The target is a DUF2799 domain-containing protein from Vibrio.

Target sequence: MKKLLWLVLLGGCANIDMPPTGSPSAWQAFGVQQGEQGKLKITQAQMLKQDEQGLMDEQLYQAYSQGYEQGRQQYCQQSAYLLGVSGKYYLGVCDDINIWFRQDYASGRHSTAGEL

Starting antibody Fv, numbered sequentially along each chain: VH: QVQLVQSGAEVKKPGASVKVSCKASGYNINNNEINWMRQAPGQGLEWMGWIIPIFDLTKYADKFQGRVTFTLDTSISTAYMELSRLRSDDTAVYYCARPKGNPTVIAYWGQGTLVTVSS VL: DVVMTQSPLSLPVTLGQPASISCRSSQSLQDEFGVNLLHWYLQKPGQSPQLLIYKGSYRASGVPDRFSGSGSGTDFTLKISRVEAEDVGVYYCMQDYHTPYTFGQGTKLEIK

Co-folded model of the target and the binder:
């Protein structure tokens, strides 16, 4: 039953776009990209479940985690207000380091709500 | 460090136009909204609108719609407010201002530009 | 438009005495997070406005602790615990929750 649902979509959908290599630098770059986009951090357990080639280990996850934090810090330096004006979603990744981020985001969403 | 420096005082006749400049330094002018306010002699502050350069968006208060235009020249880090068909009750000090971050609240003001409209 | 009503419009105060300024909005300025998008500015004679209090109750950098803001929703108060000569000027409340952004009429504080 569970395996058959996967076979219905032989076109390769539902895959996570993880690096196809065991290179720590590739995993760090992937982490930076994910953090810079404001995506939620992937846990090691989640990655192991998607690691069909058996490449994931603690060293690769630490490379990902360091890259993710670097990308997240950069993402959180943007104007939350302007992010809200843009209409892009905010997944909450900055709330622990900037207590004003979510409400500034909401203010940005409200600044154009009845007008655009 | 963030500074907004405005152009000098202007004297205009009714029916003319005025263009006030606001030169930004200490930040990238594309990365923040710029608000315009005015203050008639002996009166309170009145918001005229904003420009958000990175999205090429403008918003004008209804009172000024059709008479005011906000523009930007990023190559010289300068914002402009142009007000047309001037009347005597447009005599005011005009201010540009931008918000601080964390949180976003208007905090940096230009020094103001007096525009006098008289016959 | 949100109408901001200040009281009093003229506030003569003896040096060293407290002062209180009221600001009432025609609509709630409190967002879904409980944050009030109401700010206070001081315009000293011949100067541009300067931010004193943001989001109802937070002091801007460099503002002395004798200034405090309180209130929520539609009713807000600015207090000065002991008025000093440098506090002379016009005080404005301002909201940026709804466009157009609007200011109160101003309260002129003078030393009597």
């Amino acid at each position: 039953m569970k395996k058959l649902l996967w076979l219905v979509l032989l076109g390769g959908c539902a895959n996570i776009d993880m690096p196809p290599t065991g290179s720590p630098s590739a995993w760090q770059a992937f982490g930076v990209q994910q953090g810079e986009q404001g995506k939620l951090k992937i846990t090691q357990a989640q990655m192991l479940k998607q690691d069909e080639q058996g490449l994931m280990d603690e060293q690769l996850y630490q490379a990902y985690s360091q890259g993710y934090e670097q990308g997240r810090q950069q993402y959180c330096q943007q104007s939350a207000y302007l992010l809200g004006v843009s209409g892009k979603y905010y997944l909450g990744v900055c709330d622990d380091i900037n207590i004003w981020f979510r409400q500034d985001y909401a203010s940005g969403r409200h600044s154009t709500a009845g007008e655009l | 460090q963030v500074q907004l420096v405005q152009s000098g005082a202007e004297v205009k006749k009714p029916g003319a136009s005025v263009k006030v400049s606001c030169k930004a330094s200490g930040y990238n002018i594309n990365n923040n909204e710029i608000n315009w306010m005015r203050q008639a002699p002996g009166q309170g502050l009145e918001w005229m609108g904003w420009i958000i350069p990175i999205f090429d968006l403008t918003k004008y208060a209804d009172k000024f719609q059709g008479r005011v235009t906000f523009t930007l020249d990023t190559s010289i880090s300068t914002a402009y407010m142009e007000l047309s068909r001037l009347r005597s009750d447009d005599t005011a000090v005009y201010y540009c201002a931008r918000p601080k971050g964390n949180p976003t609240v208007i905090a940096y003001w230009g020094q103001g530009t007096l525009v006098t409209v008289s016959s | 438009d949100v109408v901001m009503t200040q009281s009093p419009l003229s506030l003569p105060v003896t040096l060293g005495q407290p002062a209180s300024i009221s600001c009432r909005s025609s609509q709630s300025l409190q967002d879904e997070f409980g944050v009030n998008l109401l700010h206070w500015y001081l315009q000293k004679p011949g100067q541009s406005p300067q931010l004193l209090i943001y989001k109802g109750s937070y002091r801007a950098s460099g503002v002395p602790d004798r200034f405090s803001g309180s209130g929520s929703g539609t009713d807000f108060t600015l207090k000065i615990s002991r008025v000093e000569a440098e506090d002379v000027g016009v005080y404005y409340c301002m909201q940026d929750y709804h466009t157009p952004y609007t200011f109160g009429q101003g309260t002129k504080l003078e030393i009597k």

All structures and binding outcomes here are in silico predictions, not measurements.

The first step pairs heavy-chain Asn32 to Gly with light-chain Tyr101 to Leu, and affinity is estimated to be lower than that of the parent sequence. Neither original residue does more than graze the target. Elsewhere, heavy-chain Glu33 and Leu57 gain packing, but heavy-chain Thr104 loses a hydrogen bond to target Asp104, which may explain the decline.

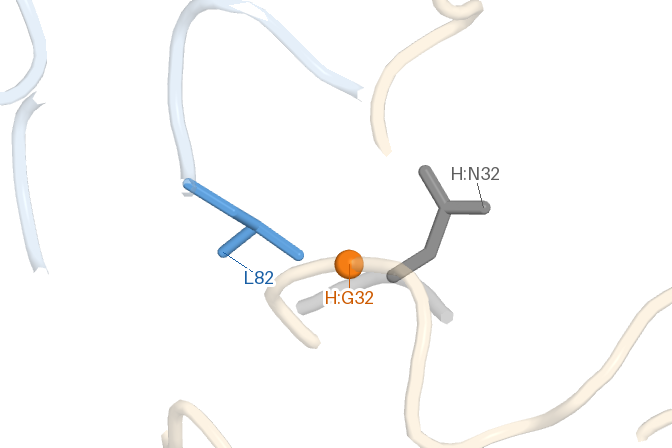
Heavy-chain Asn32 to Gly beside target Leu82, with the old side chain gray, the new one orange and the target blue. These views use one predicted model apiece and draw its polar contacts as dashes; the text counts only contacts that most of the models share.

With heavy-chain Glu33 to Leu in CDR-H1, the binder's hold is predicted to tighten. Glutamate only brushes target Tyr81, whereas leucine packs against it, and a nonpolar side chain probably suits the aromatic ring better than a charge does. Leu33 joins the parent sequence.

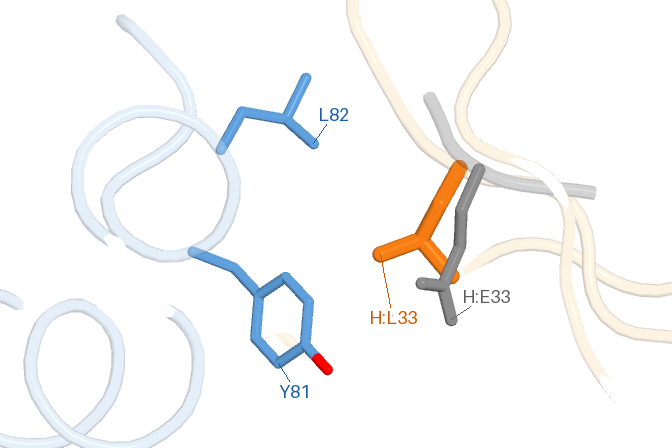
Heavy-chain Glu33 to Leu, with target Tyr81 and Leu82.

Combining heavy-chain Pro103 to Glu with light-chain Phe33 to Tyr is a setback in modelled binding. The glutamate gives up proline's packing on target Trp100, while the tyrosine keeps target Arg102 and Gln103 but loses Ala106. Heavy-chain Thr104 also loses its backbone hydrogen bond to target Asp104, and new contacts from heavy-chain Asn102 apparently do not compensate. Neither edit can be blamed alone.

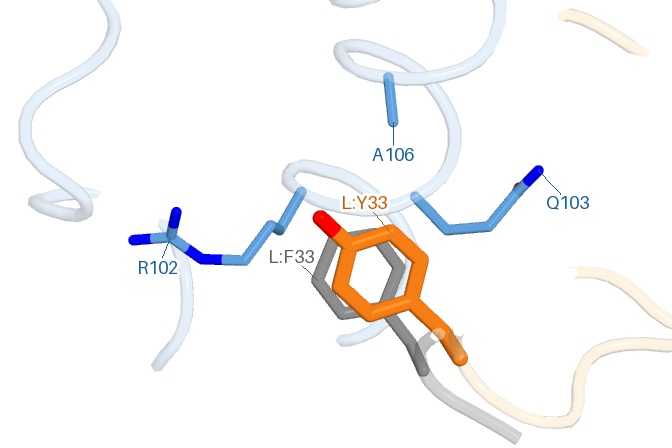
Light-chain Phe33 to Tyr, with target Arg102, Gln103 and Ala106.

For heavy-chain Leu33 to Gly, the prediction in brief is far worse. No reliable bound structure emerges, but glycine removes the side chain that rests on target Tyr81, suggesting that nonpolar bulk matters here.

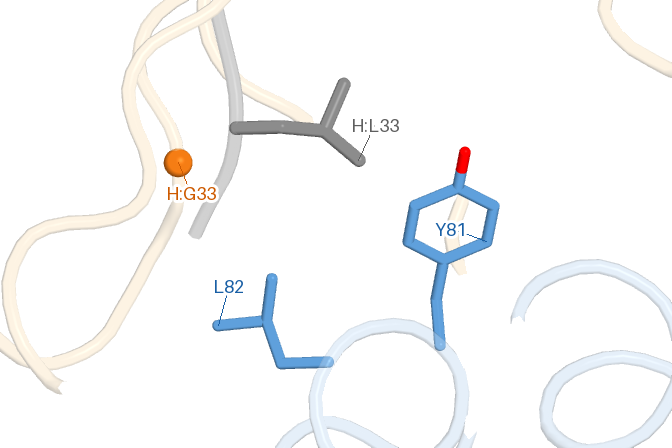
Heavy-chain Leu33 to Gly, with target Tyr81 and Leu82.

Under light-chain Asp31 to Thr in CDR-L1, the interface is expected to become neither stronger nor weaker. Threonine keeps the hydrogen bond to target Gln103 and adds packing there. That may offset light-chain Lys55 losing its own bond to that glutamine and light-chain Phe33 losing target Ala106. The parent sequence retains Asp31.

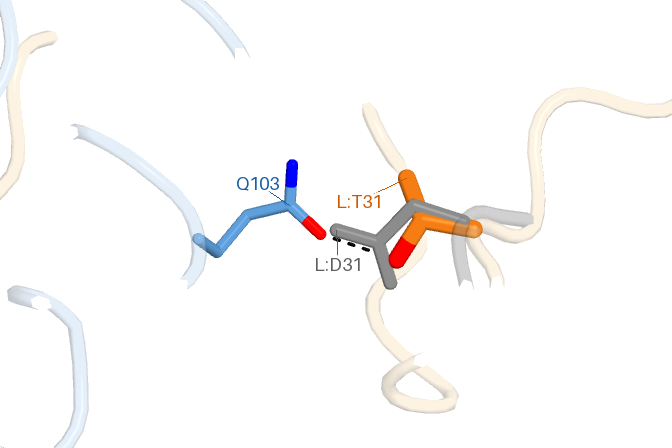
Light-chain Asp31 to Thr near target Gln103, with the old binder laid onto the new pose.

If light-chain Asp31 to Tyr is introduced instead, the binder is predicted to be a looser partner. The ring lies against target Ala106 and His110, and light-chain Tyr97 also reaches that histidine, but position 31 no longer bonds to target Gln103. Since aspartate and threonine both make that bond, a small polar residue seems the better fit.

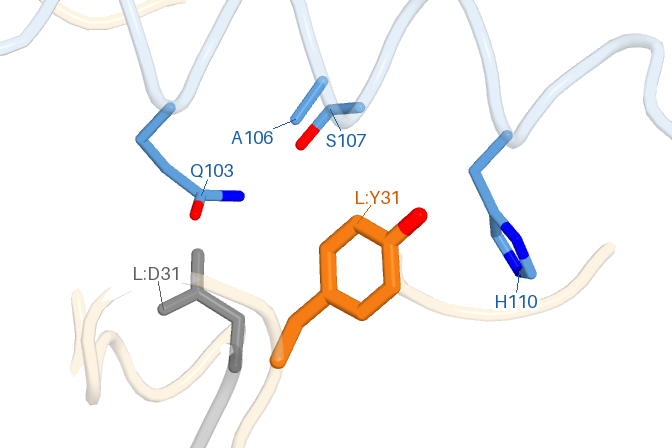
Light-chain Asp31 to Tyr, with target Gln103, Ala106, Ser107 and His110.

Heavy-chain Phe55 to Ile, in CDR-H2, gives a lower estimated affinity than the parent sequence. Phenylalanine covers Val85 and Ser86 on a target helix, which the shorter, branched isoleucine scarcely reaches. Although heavy-chain Leu33 picks up target Leu82, the reach of the ring appears to matter more.

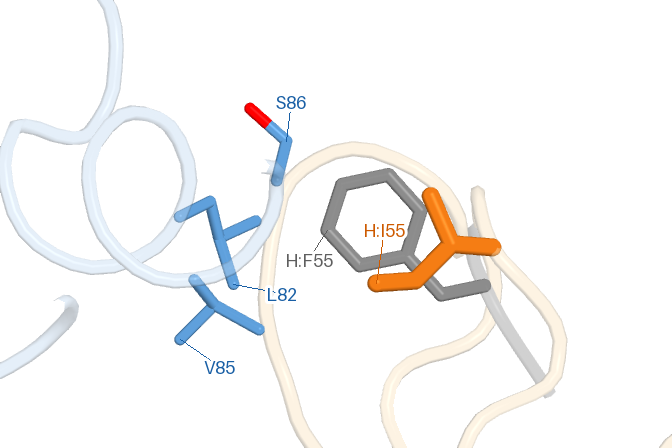
Heavy-chain Phe55 to Ile, with target Leu82, Val85 and Ser86.

With light-chain Tyr101 to Leu alone, the computed hold stays about the same. This CDR-L3 tyrosine only skims target Tyr81, and leucine makes no lasting contact. The result points to heavy-chain Asn32 to Gly as the likelier cause of the first step's decline, though the parent sequence has since changed. Tyr101 stays.

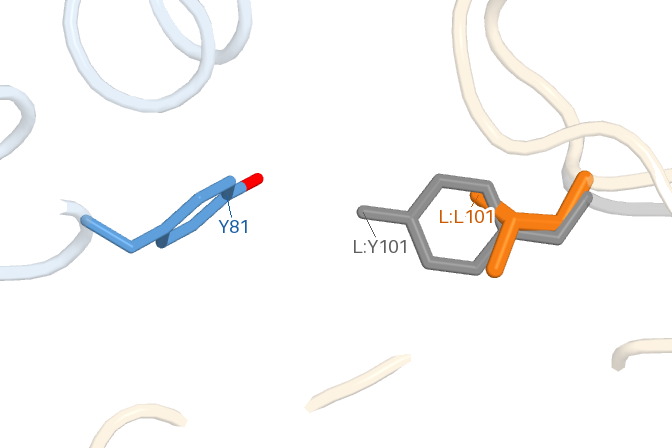
Light-chain Tyr101 to Leu, with target Tyr81.

In predicted binding, heavy-chain Thr104 to Pro in CDR-H3 is a large loss. Threonine packs against target Tyr81 and bonds to target Asp104 through both side chain and backbone. The variant cannot be placed with confidence, plausibly because proline has neither a hydroxyl nor a backbone NH to donate, and also constrains the loop.

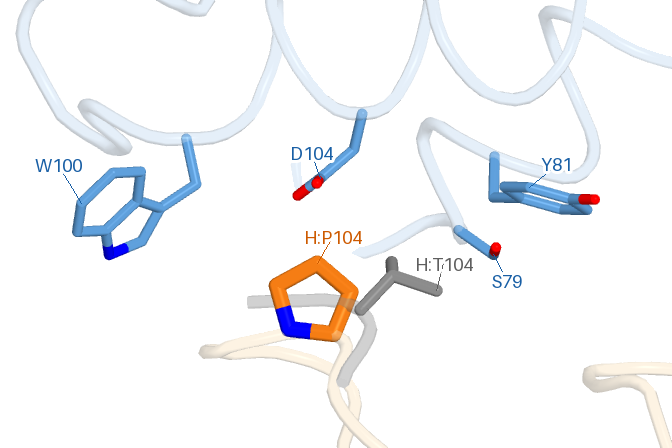
Heavy-chain Thr104 to Pro, with target Ser79, Tyr81, Trp100 and Asp104.

For heavy-chain Ile52 to Tyr together with light-chain Lys55 to Phe, the computed verdict is much worse. In the parent sequence, isoleucine sits against target Leu82 and Val85, while lysine packs on target Trp100, bonds to Gln103 and forms a salt bridge with Asp104. Crowding by tyrosine or loss of the charge could each be responsible, and the variant yields no dependable structure to inspect.

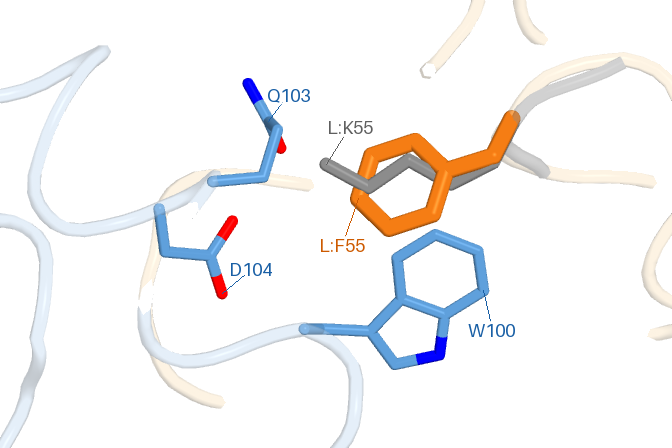
Light-chain Lys55 to Phe, laid onto the earlier design's pose, with target Trp100, Gln103 and Asp104.

Under heavy-chain Thr104 to His, the modelled interface becomes stronger. Histidine preserves the packing on target Tyr81 and the backbone bond to target Asp104, and trades the side-chain bond for packing against that aspartate. The hydroxyl is thus dispensable, and the larger ring may fill the site better. His104 is carried forward.

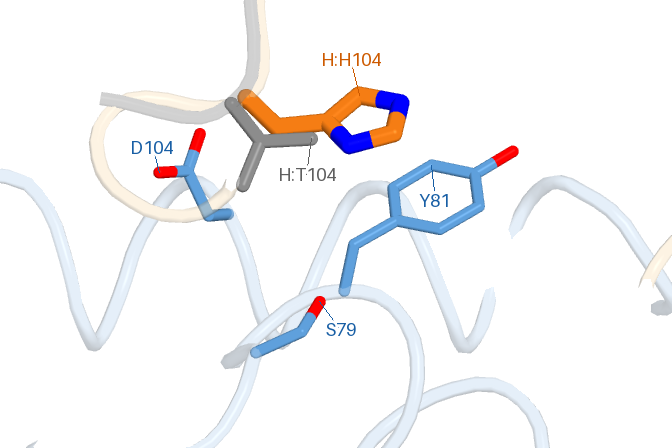
Heavy-chain Thr104 to His, with target Ser79, Tyr81 and Asp104.

If heavy-chain Pro103 to Asn and light-chain Asp31 to Arg are built in, the binder is expected to be a far looser partner. No trustworthy pose results. The edits put at risk both proline's contact with target Trp100 and aspartate's bond to target Gln103, and their effects cannot be separated.

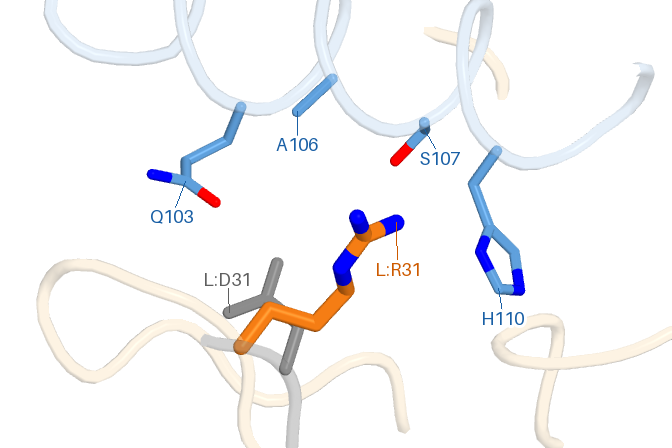
Light-chain Asp31 to Arg, with target Gln103, Ala106, Ser107 and His110.

The next step combines heavy-chain Gly101 to Thr and Pro103 to Tyr, and estimated affinity rises above that of the parent sequence. Threonine packs against target Ser79, which glycine hardly meets, and tyrosine takes over proline's contact with target Trp100. Between them, heavy-chain Asn102 exchanges bonds to the backbone of target Gln78 and Ala80 for one from its own backbone to target Asn98. Fuller packing may explain the gain, but the credit belongs to the pair, and both edits are kept.

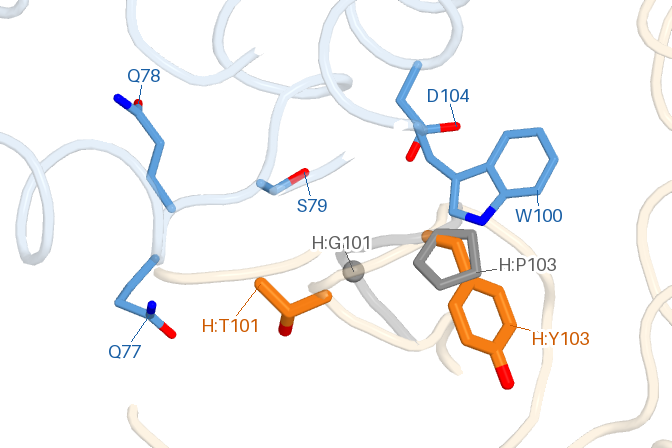
Heavy-chain Gly101 to Thr and Pro103 to Tyr, with target Gln77, Gln78, Ser79, Trp100 and Asp104.

With light-chain Tyr58 to Phe in CDR-L2, the predicted hold is essentially unchanged. Either ring rests on target Trp100, so the hydroxyl seems to add little. A new hydrogen bond from light-chain Glu32 to target His110 brings no evident benefit, and Tyr58 remains.

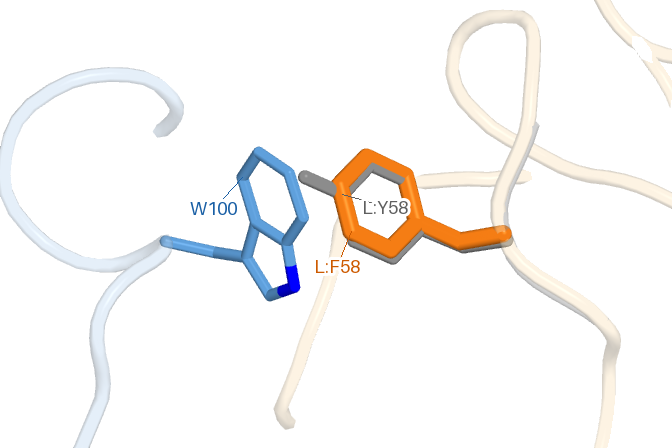
Light-chain Tyr58 to Phe, with target Trp100.

In modelled binding, heavy-chain Leu57 to Tyr with heavy-chain His104 to Leu falls far behind the parent sequence. Tyrosine turns a glancing contact with target Val85 into packing and adds target Leu116, while leucine keeps histidine's contacts. Heavy-chain Lys59 loses its bond to the backbone of target Ser111, but the contacts do not readily explain so large a drop.

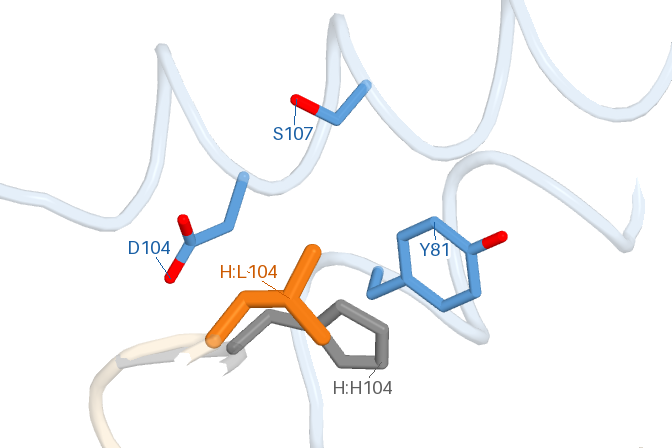
Heavy-chain His104 to Leu, with target Tyr81, Asp104 and Ser107.

The best design carries heavy-chain Glu33 to Leu, Gly101 to Thr, Pro103 to Tyr and Thr104 to His, with the light chain unchanged. It is predicted to bind far better than the start, through a confidently modelled interface.

Final sequence: VH: QVQLVQSGAEVKKPGASVKVSCKASGYNINNNLINWMRQAPGQGLEWMGWIIPIFDLTKYADKFQGRVTFTLDTSISTAYMELSRLRSDDTAVYYCARPKTNYHVIAYWGQGTLVTVSS VL: DVVMTQSPLSLPVTLGQPASISCRSSQSLQDEFGVNLLHWYLQKPGQSPQLLIYKGSYRASGVPDRFSGSGSGTDFTLKISRVEAEDVGVYYCMQDYHTPYTFGQGTKLEIK

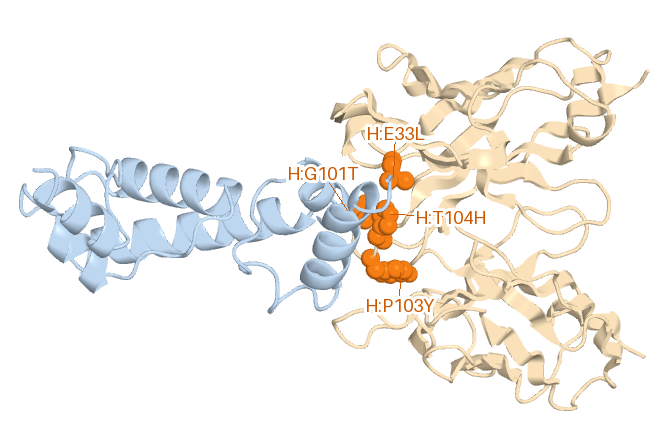
The final complex, with the target pale blue, the binder pale orange and side chains that differ from the start as orange spheres.

The predictions favor nonpolar cover for target Tyr81, Leu82 and Val85, supplied by heavy-chain Leu33, Ile52 and the ring of Phe55. In CDR-H3 they favor His104, with its backbone bond to target Asp104, and Thr101 together with Tyr103. That tyrosine shares target Trp100 with light-chain Val35, Tyr54, Lys55 and position 58, where either tyrosine or phenylalanine serves. Target Gln103 is best met by a small hydrogen-bonding residue at light-chain 31, and target Asp104 pairs with the positive charge of light-chain Lys55.

They disfavor glycine or glutamate at heavy-chain 33, isoleucine at heavy-chain 55, proline at heavy-chain 104 and tyrosine at light-chain 31. Replacing heavy-chain Asn32, Ile52 or Leu57, or light-chain Phe33 or Lys55, also calls for caution, though that evidence comes only from paired edits.